Designing a minibinder for a helix-turn-helix protein from Idiomarinaceae

The chemical problem at this site is that it offers little hydrophobic surface. On the target, a helix-turn-helix protein from Idiomarinaceae, a valine and a tyrosine lie among amides and charged side chains, so a binder has to compensate for the water it strips from those polar groups. All structures here are modelled, and every effect on binding is a computational judgement of the predicted interface, with nothing measured.

Target sequence: MLVAEEFLSTLGKLIKHQRSLSMDQAEFAKRLGCGVNTVYRMEKGQPVNSLTLLSALELLGLLEHFTKVLDDQYARVANGPQRKRRKLDEDFSNDF

Starting minibinder, 82 residues: SFSEETLREIYSLRAEIAAVLPERVSPSYAEAYSRELLQYLKARDAEEIRSLAEALADYVEEKGPEDEELQELARRLEEVVQ

Predicted structure:
Amino acid sequence: MLVAEEFLSTLGKLIKHQRSLSMDQAEFAKRLGCGVNTVYRMEKGQPVNSLTLLSALELLGLLEHFTKVLDDQYARVANGPQRKRRKLDEDFSNDF
Amino acid sequence: SFSEETLREIYSLRAEIAAVLPERVSPSYAEAYSRELLQYLKARDAEEIRSLAEALADYVEEKGPEDEELQELARRLEEVVQ
Repeated sequence: MLVAEEFLSTLGKLIKHQRSLSMDQAEFAKRLGCGVNTVYRMEKGQPVNSLTLLSALELLGLLEHFTKVLDDQYARVANGPQRKRRKLDEDFSNDF
Repeated sequence: SFSEETLREIYSLRAEIAAVLPERVSPSYAEAYSRELLQYLKARDAEEIRSLAEALADYVEEKGPEDEELQELARRLEEVVQ
């Protein structure tokens, strides 16, 4: 089983738990603009449209933490090693 | 995909479920479930039909065995959509 499938399974359980504290699946589906079957599949960890999934997390107040982690990881990529200088050294050798 | 006989059985089960489901779940959910099952039947979308059958079976399992009528309908639907 893929790590991604396991992640979706756990995420689906979290969504079901948090959703059930405040609304039933029909109300959740209505607010998301999707069908009750889509909500069911999502809560079972089955594939759904990604924007629908992220919207579900946002509606439940769960998206902010994921956004912080995402932003941190992107910042590391954007500010990480831009390219190797050289070693180049070859060339140089340039020890430098 | 489903045979025509299987589709007729699912249409019949949908009608039976629609008659009893509003007394077990919210009116909004009962209406949505029935409407969506009909939509998928018209589209011949076997995967979505099986997903709705599974959803009903899971609901009945979570509530326990006290609703014999809904339990039987859910079991019949899940068997037919295999």

In the starting model, binder helix 2 lies over target Gln25, Ala26, Gly35 and Val36. Helix 3 covers target Tyr40 and pairs its acidic residues with target Lys16, Arg41 and Lys44. Both helices meet target Asn37. Each round mutates the incumbent, meaning the best design so far, and is judged against it.

Round 1. Ser28→Glu changes a helix 2 residue that only grazes target Ala26 and Lys30. The mutation is predicted to be neutral, and the starting design remains the incumbent. The glutamate brushes Ala26 and forms no salt bridge with Lys30, so its charge apparently finds nothing useful to do.

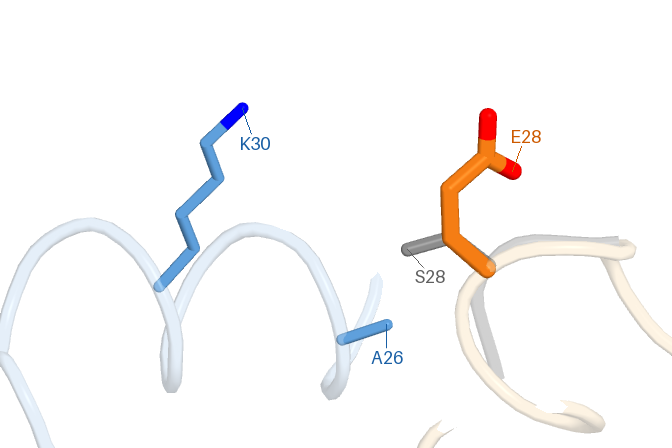
Ser28→Glu near target Ala26 and Lys30, with the old side chain gray, the new one orange and the target's residues blue. The close-ups each come from a single predicted structure, whose polar contacts are dashed; the text goes by what most predictions agree on, which may be fewer bonds.

Round 2. Glu48→Gln alters a helix 3 residue that hydrogen-bonds to target Asn37 and forms a salt bridge with target Arg41. This is expected to enhance affinity, and the variant becomes the incumbent. Gln48 keeps the hydrogen bond and gives up the salt bridge. Plausibly, a neutral amide satisfies Asn37 at a lower desolvation cost than a carboxylate, and the ion pair is worth less than it looks.

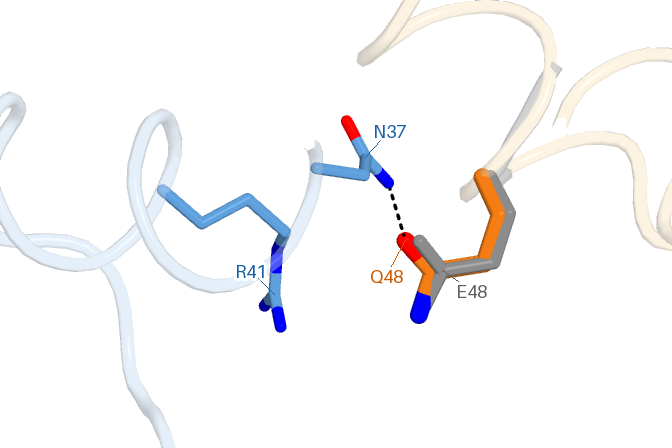
Glu48→Gln with target Asn37 and Arg41.

Round 3. Tyr29→Trp/Ser51→Asn involves both helices. Binder Tyr29 rests on target Gln25, Ala26 and Val36, while Ser51 hydrogen-bonds to target Asn37 and leans against Arg41. The pair is predicted to be strongly deleterious. The binder no longer has a reliable placement, so there are no new contacts to interpret. Both replacements are larger and could crowd the interface, but either might be responsible.

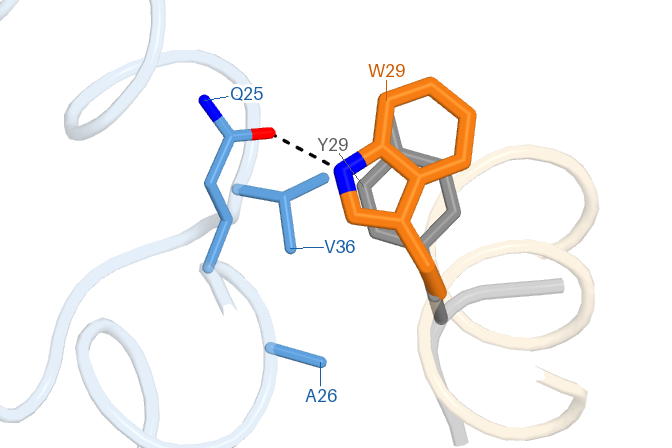
Tyr29→Trp beside target Gln25, Ala26 and Val36.

Round 4. Leu52→His replaces the helix 3 leucine that sits against target Asn37. Affinity is expected to fall sharply, and the modelled complex becomes uncertain. A polar ring might seem a good neighbour for an amide, but Asn37 already has hydrogen-bond partners in binder Glu36, Gln48 and Ser51. The leucine probably supplies a fitted nonpolar wall beside them.

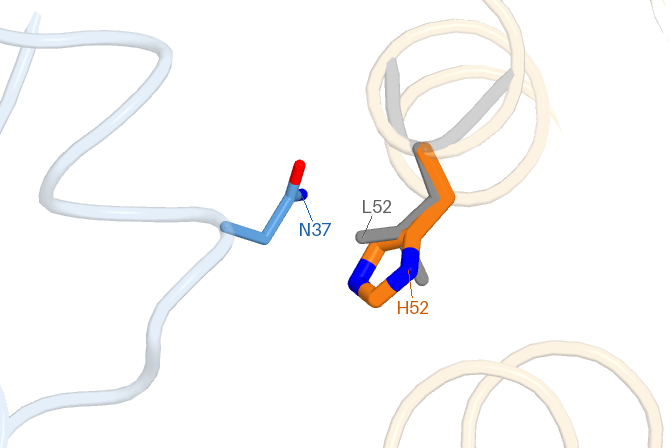
Leu52→His next to target Asn37, with the variant laid onto the incumbent's pose.

Round 5. Gln48→Gly/Ser51→Asp changes the helix 3 residues that hydrogen-bond to target Asn37. Together the mutations are predicted to be very harmful, and no dependable binding mode emerges. Glycine removes the amide and tends to loosen a helix, while aspartate puts a charge where a small hydroxyl was. Either could upset the bonding around Asn37.

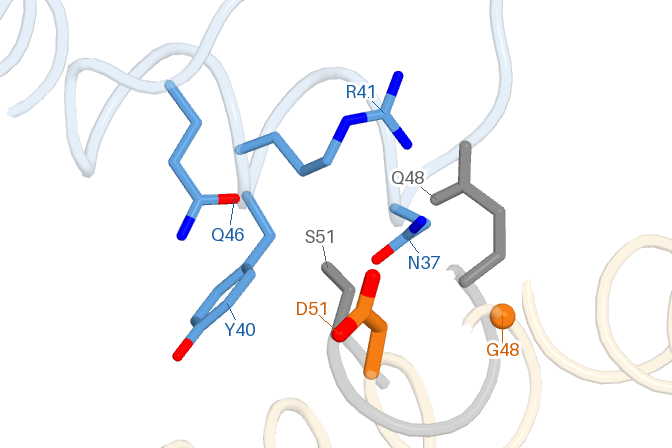
Gln48→Gly/Ser51→Asp among target Asn37, Tyr40, Arg41 and Gln46.

Round 6. Leu52→Lys puts a long, flexible side chain in place of the leucine touching target Asn37. It is expected to reduce affinity greatly, leaving the binder's position unresolved. Lysine has some aliphatic surface, but it lacks leucine's branched shape, and its charge is probably costly to enclose here.

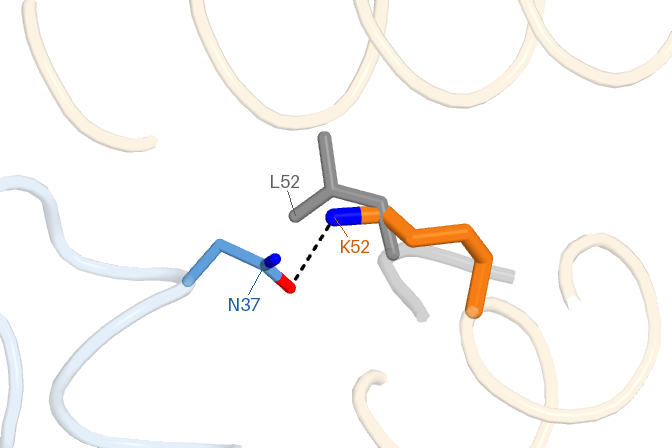
Leu52→Lys beside target Asn37.

Round 7. Leu52→Phe keeps that same contact with target Asn37 hydrophobic and makes the side chain aromatic. The prediction is strongly deleterious, with no trustworthy arrangement of the two chains. Hydrophobicity alone seems insufficient, perhaps because a broad, rigid ring cannot fit the space that leucine occupies.

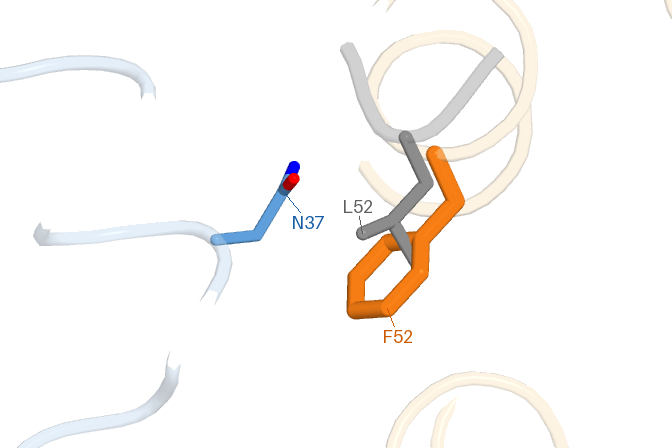
Leu52→Phe with target Asn37.

Round 8. Asp58→Glu lengthens a helix 3 acid that touches and hydrogen-bonds to target Tyr40 and pairs with target Lys44. The change is predicted to be harmless but no improvement, so Asp58 stays. Glu58 reaches target Lys16 as well as Lys44 and still rests on Tyr40, although that hydrogen bond is gone. The gain and the loss may roughly cancel.

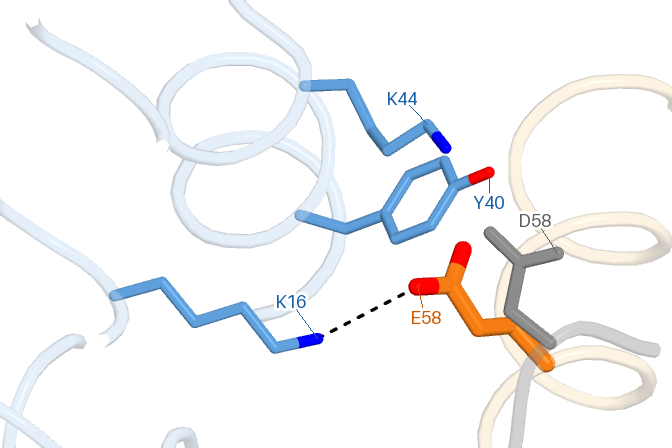
Asp58→Glu among target Lys16, Tyr40 and Lys44.

Round 9. Leu52→Val shortens the side chain lying against target Asn37 while keeping it aliphatic. A large reduction in affinity is expected, and the binder cannot be placed with confidence. Valine has less reach and suits helices less well. With histidine, lysine and phenylalanine also disfavored, the likely requirement is leucine's particular combination of size, shape and nonpolar character.

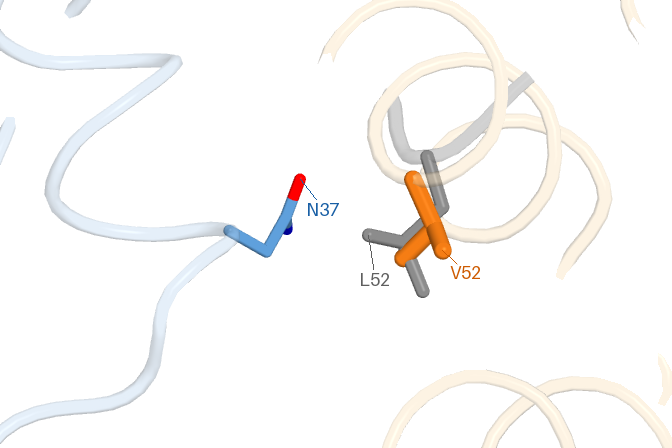
Leu52→Val next to target Asn37.

Round 10. Tyr33→Phe/Tyr40→Thr replaces two tyrosines of binder helix 2. Tyr33 makes only glancing contact with target Val36, and the binder's own Tyr40 lies against target Asn37. The combination is expected to enhance affinity greatly and becomes the incumbent. Phe33 still just skims Val36, and Thr40 has no consistent target contact. The gains appear on helix 3, where binder Tyr59 now touches and hydrogen-bonds to target Asp24, and binder Asp58 trades its hydrogen bond to target Tyr40 for a salt bridge with Lys16. Trimming helix 2 may let the binder settle differently, though neither mutation can be credited alone.

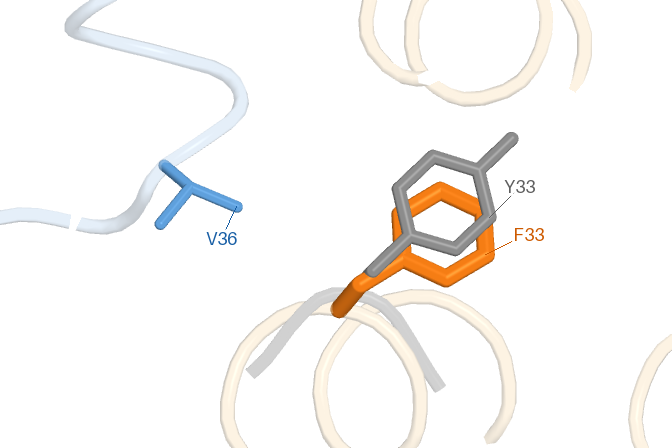
Tyr33→Phe near target Val36.

Round 11. Ser28→Glu returns on the new incumbent, where the serine lightly brushes target Ala26. This time it is predicted to be beneficial and is carried forward. Glu28 itself still hardly meets Ala26, so its own contacts do not explain the result. Elsewhere, binder Asp58 gains a hydrogen bond to target Gln25, and binder Lys63 comes against target Asp24. The effect may be indirect, and the comparison with round 1 shows that a mutation's predicted value can depend on its background.

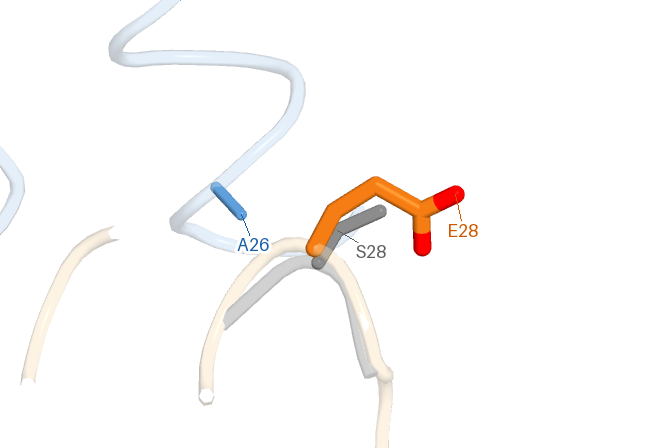
Ser28→Glu beside target Ala26.

Round 12. Glu54→Asp/Glu62→Gln shortens one helix 3 acid and neutralizes another. Glu54 lies on target Tyr40 and hydrogen-bonds to it, while Glu62 forms salt bridges with target Lys16 and Arg19. This pair is predicted to be very harmful. Asp54 touches Tyr40 without the hydrogen bond, and Gln62 makes no lasting contact. Binder Asp58 shifts its polar bonds from target Lys16 and Gln25 to Tyr40 and Lys44, and binder Tyr29 loses touch with Gln25. Lost charge pairing is a plausible cause, but the shorter reach at position 54 could matter too.

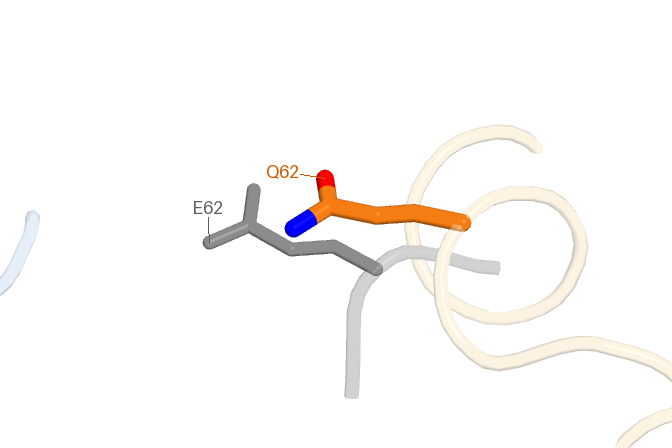
Glu62→Gln, with the old binder laid onto the new pose and no target residue close enough to draw.

Round 13. Gln48→Ala/Ser51→Asn revisits the helix 3 hydrogen-bond partners of target Asn37. The variant is expected to reduce affinity severely, and its docking is left in doubt. Alanine favors helices, so backbone flexibility is a weaker explanation than in round 5. Losing the Gln48 bond or crowding position 51 seems more likely, but the two cannot be separated.

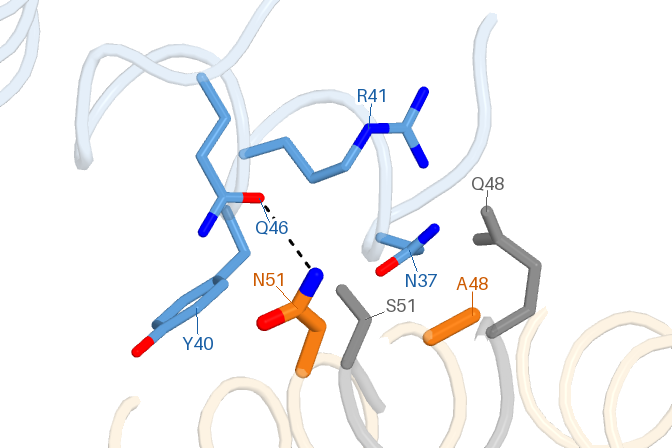
Gln48→Ala/Ser51→Asn with target Asn37, Tyr40, Arg41 and Gln46.

Round 14. Tyr29→Asn/Leu56→Phe removes the ring covering target Gln25, Ala26 and Val36, and enlarges a helix 3 residue with no regular target contact. The mutations are predicted to be highly deleterious, and the model settles on no clear complex. Asparagine probably cannot cover the same surface, while Phe56 might disturb the binder's internal packing.

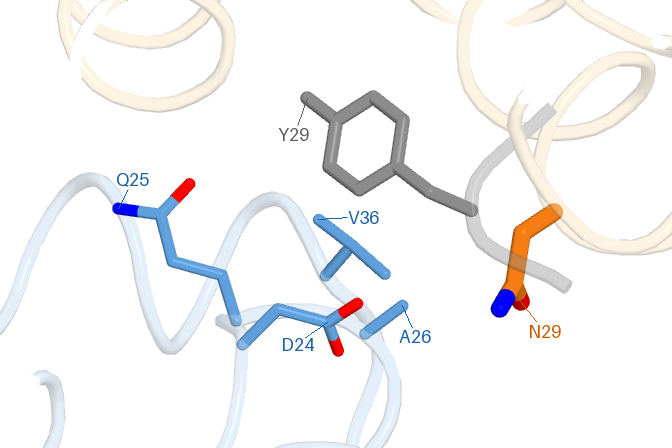
Tyr29→Asn near target Asp24, Gln25, Ala26 and Val36.

Round 15. Tyr29→Asp changes only the tyrosine spanning target Gln25, Ala26 and Val36. It is expected to reduce affinity by a wide margin, with no credible bound geometry. Here the effect belongs to position 29 alone. Aspartate sacrifices the ring and would bring negative charge near target Asp24 and Glu27. A need for a tyrosine-sized ring would fit this result and the paired tryptophan and asparagine variants.

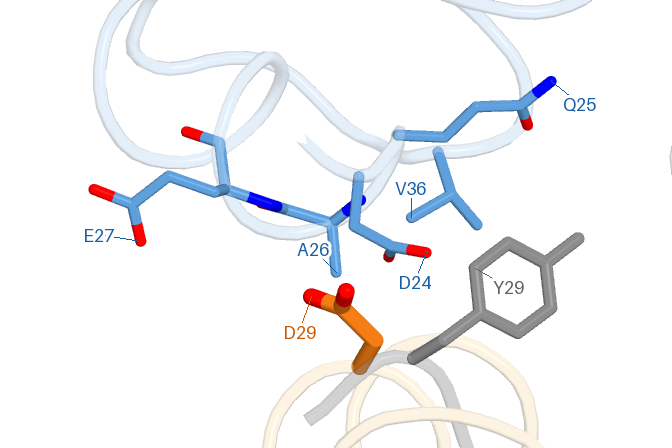
Tyr29→Asp laid onto the incumbent's pose, with target Asp24, Gln25, Ala26, Glu27 and Val36.

Round 16. Glu28→Lys/Glu36→Phe replaces two acids on helix 2. Glu28 is at the fringe, near target Ala26, whereas Glu36 nestles against target Gly35 and Val36 and hydrogen-bonds to the backbone of Val36 and Asn37. The predicted effect is very harmful, and the binder's orientation becomes uncertain. Phenylalanine cannot make those backbone bonds, although reversing the charge at position 28 may contribute.

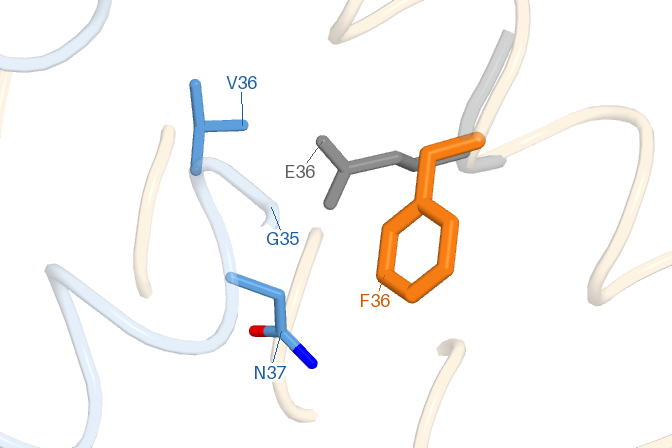
Glu36→Phe laid onto the incumbent's pose, beside target Gly35, Val36 and Asn37.

Round 17. Ala55→Leu enlarges a small helix 3 residue that sits against target Tyr40. It is predicted to be strongly deleterious, and no well-defined complex results. The alanine methyl probably fills the available gap already, so a leucine would push the helix away from the target.

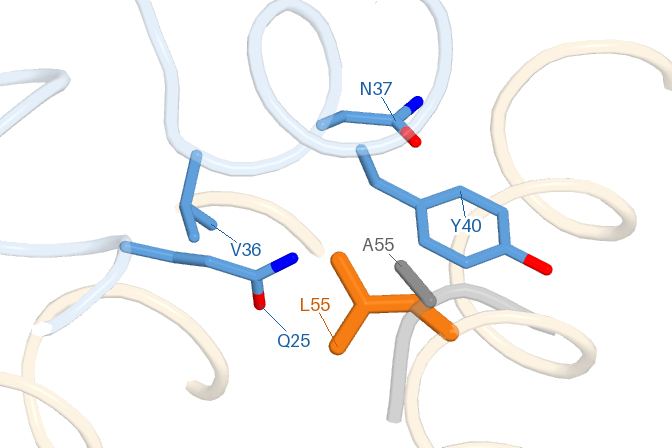
Ala55→Leu among target Gln25, Val36, Asn37 and Tyr40.

Round 18. Glu36→Gly deletes the side chain that touches target Gly35 and Val36 and bonds to the backbone of Val36 and Asn37. Affinity is expected to drop steeply, and the model gives no reliable placement. With no bulk added, crowding is an unlikely cause. Glycine may weaken the binder's helix, but like phenylalanine it also lacks the carboxylate, which probably caps exposed backbone NH groups at the start of a target helix.

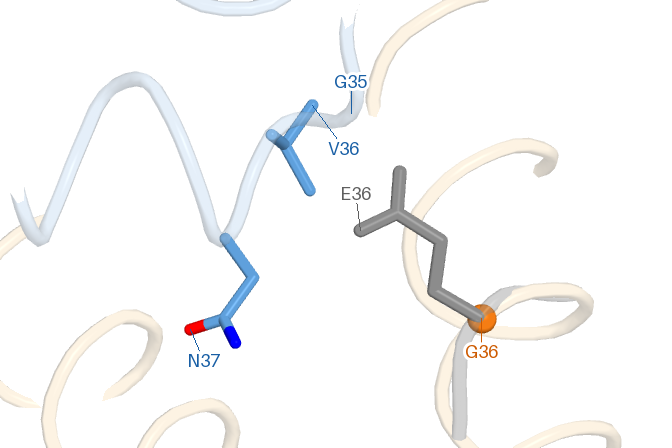
Glu36→Gly laid onto the incumbent's pose, with target Gly35, Val36 and Asn37.

The best design overall is the incumbent from round 11, carrying Ser28→Glu/Tyr33→Phe/Tyr40→Thr/Glu48→Gln. Its interface is modelled with confidence, and it is predicted to bind far better than the starting design.

Final sequence: SFSEETLREIYSLRAEIAAVLPERVSPEYAEAFSRELLQTLKARDAEQIRSLAEALADYVEEKGPEDEELQELARRLEEVVQ

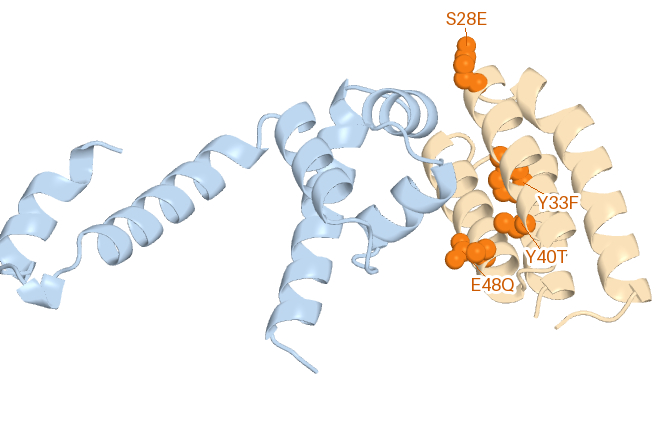
The whole final complex, with the target pale blue, the binder pale orange and the side chains that differ from the start as orange spheres.

For this target, the predictions favor a close fit around its Val36 and Asn37. On binder helix 2, that means a tyrosine at 29 to cover target Gln25, Ala26 and Val36, and a glutamate at 36 to bond to the target backbone. On helix 3, it means leucine at 52 against Asn37, a small alanine at 55 against target Tyr40, and neutral glutamine in preference to glutamate at 48. Binder Ser51 also bonds to Asn37 and looks worth keeping, although it is only ever changed alongside another residue.

Farther along helix 3, the favored design matches polar groups to the target: Glu54 meets target Tyr40, Asp58 and Glu62 face the basic patch of Lys16 and Arg19, and Tyr59 and Lys63 engage target Asp24. At the margins, the predictions prefer binder Phe33 and Thr40 as a pair, with Glu28 helping once they are present. They argue against resizing or charging position 52, adding bulk at 55, removing the ring at 29 or the carboxylate at 36, and shortening Glu54 while neutralizing Glu62.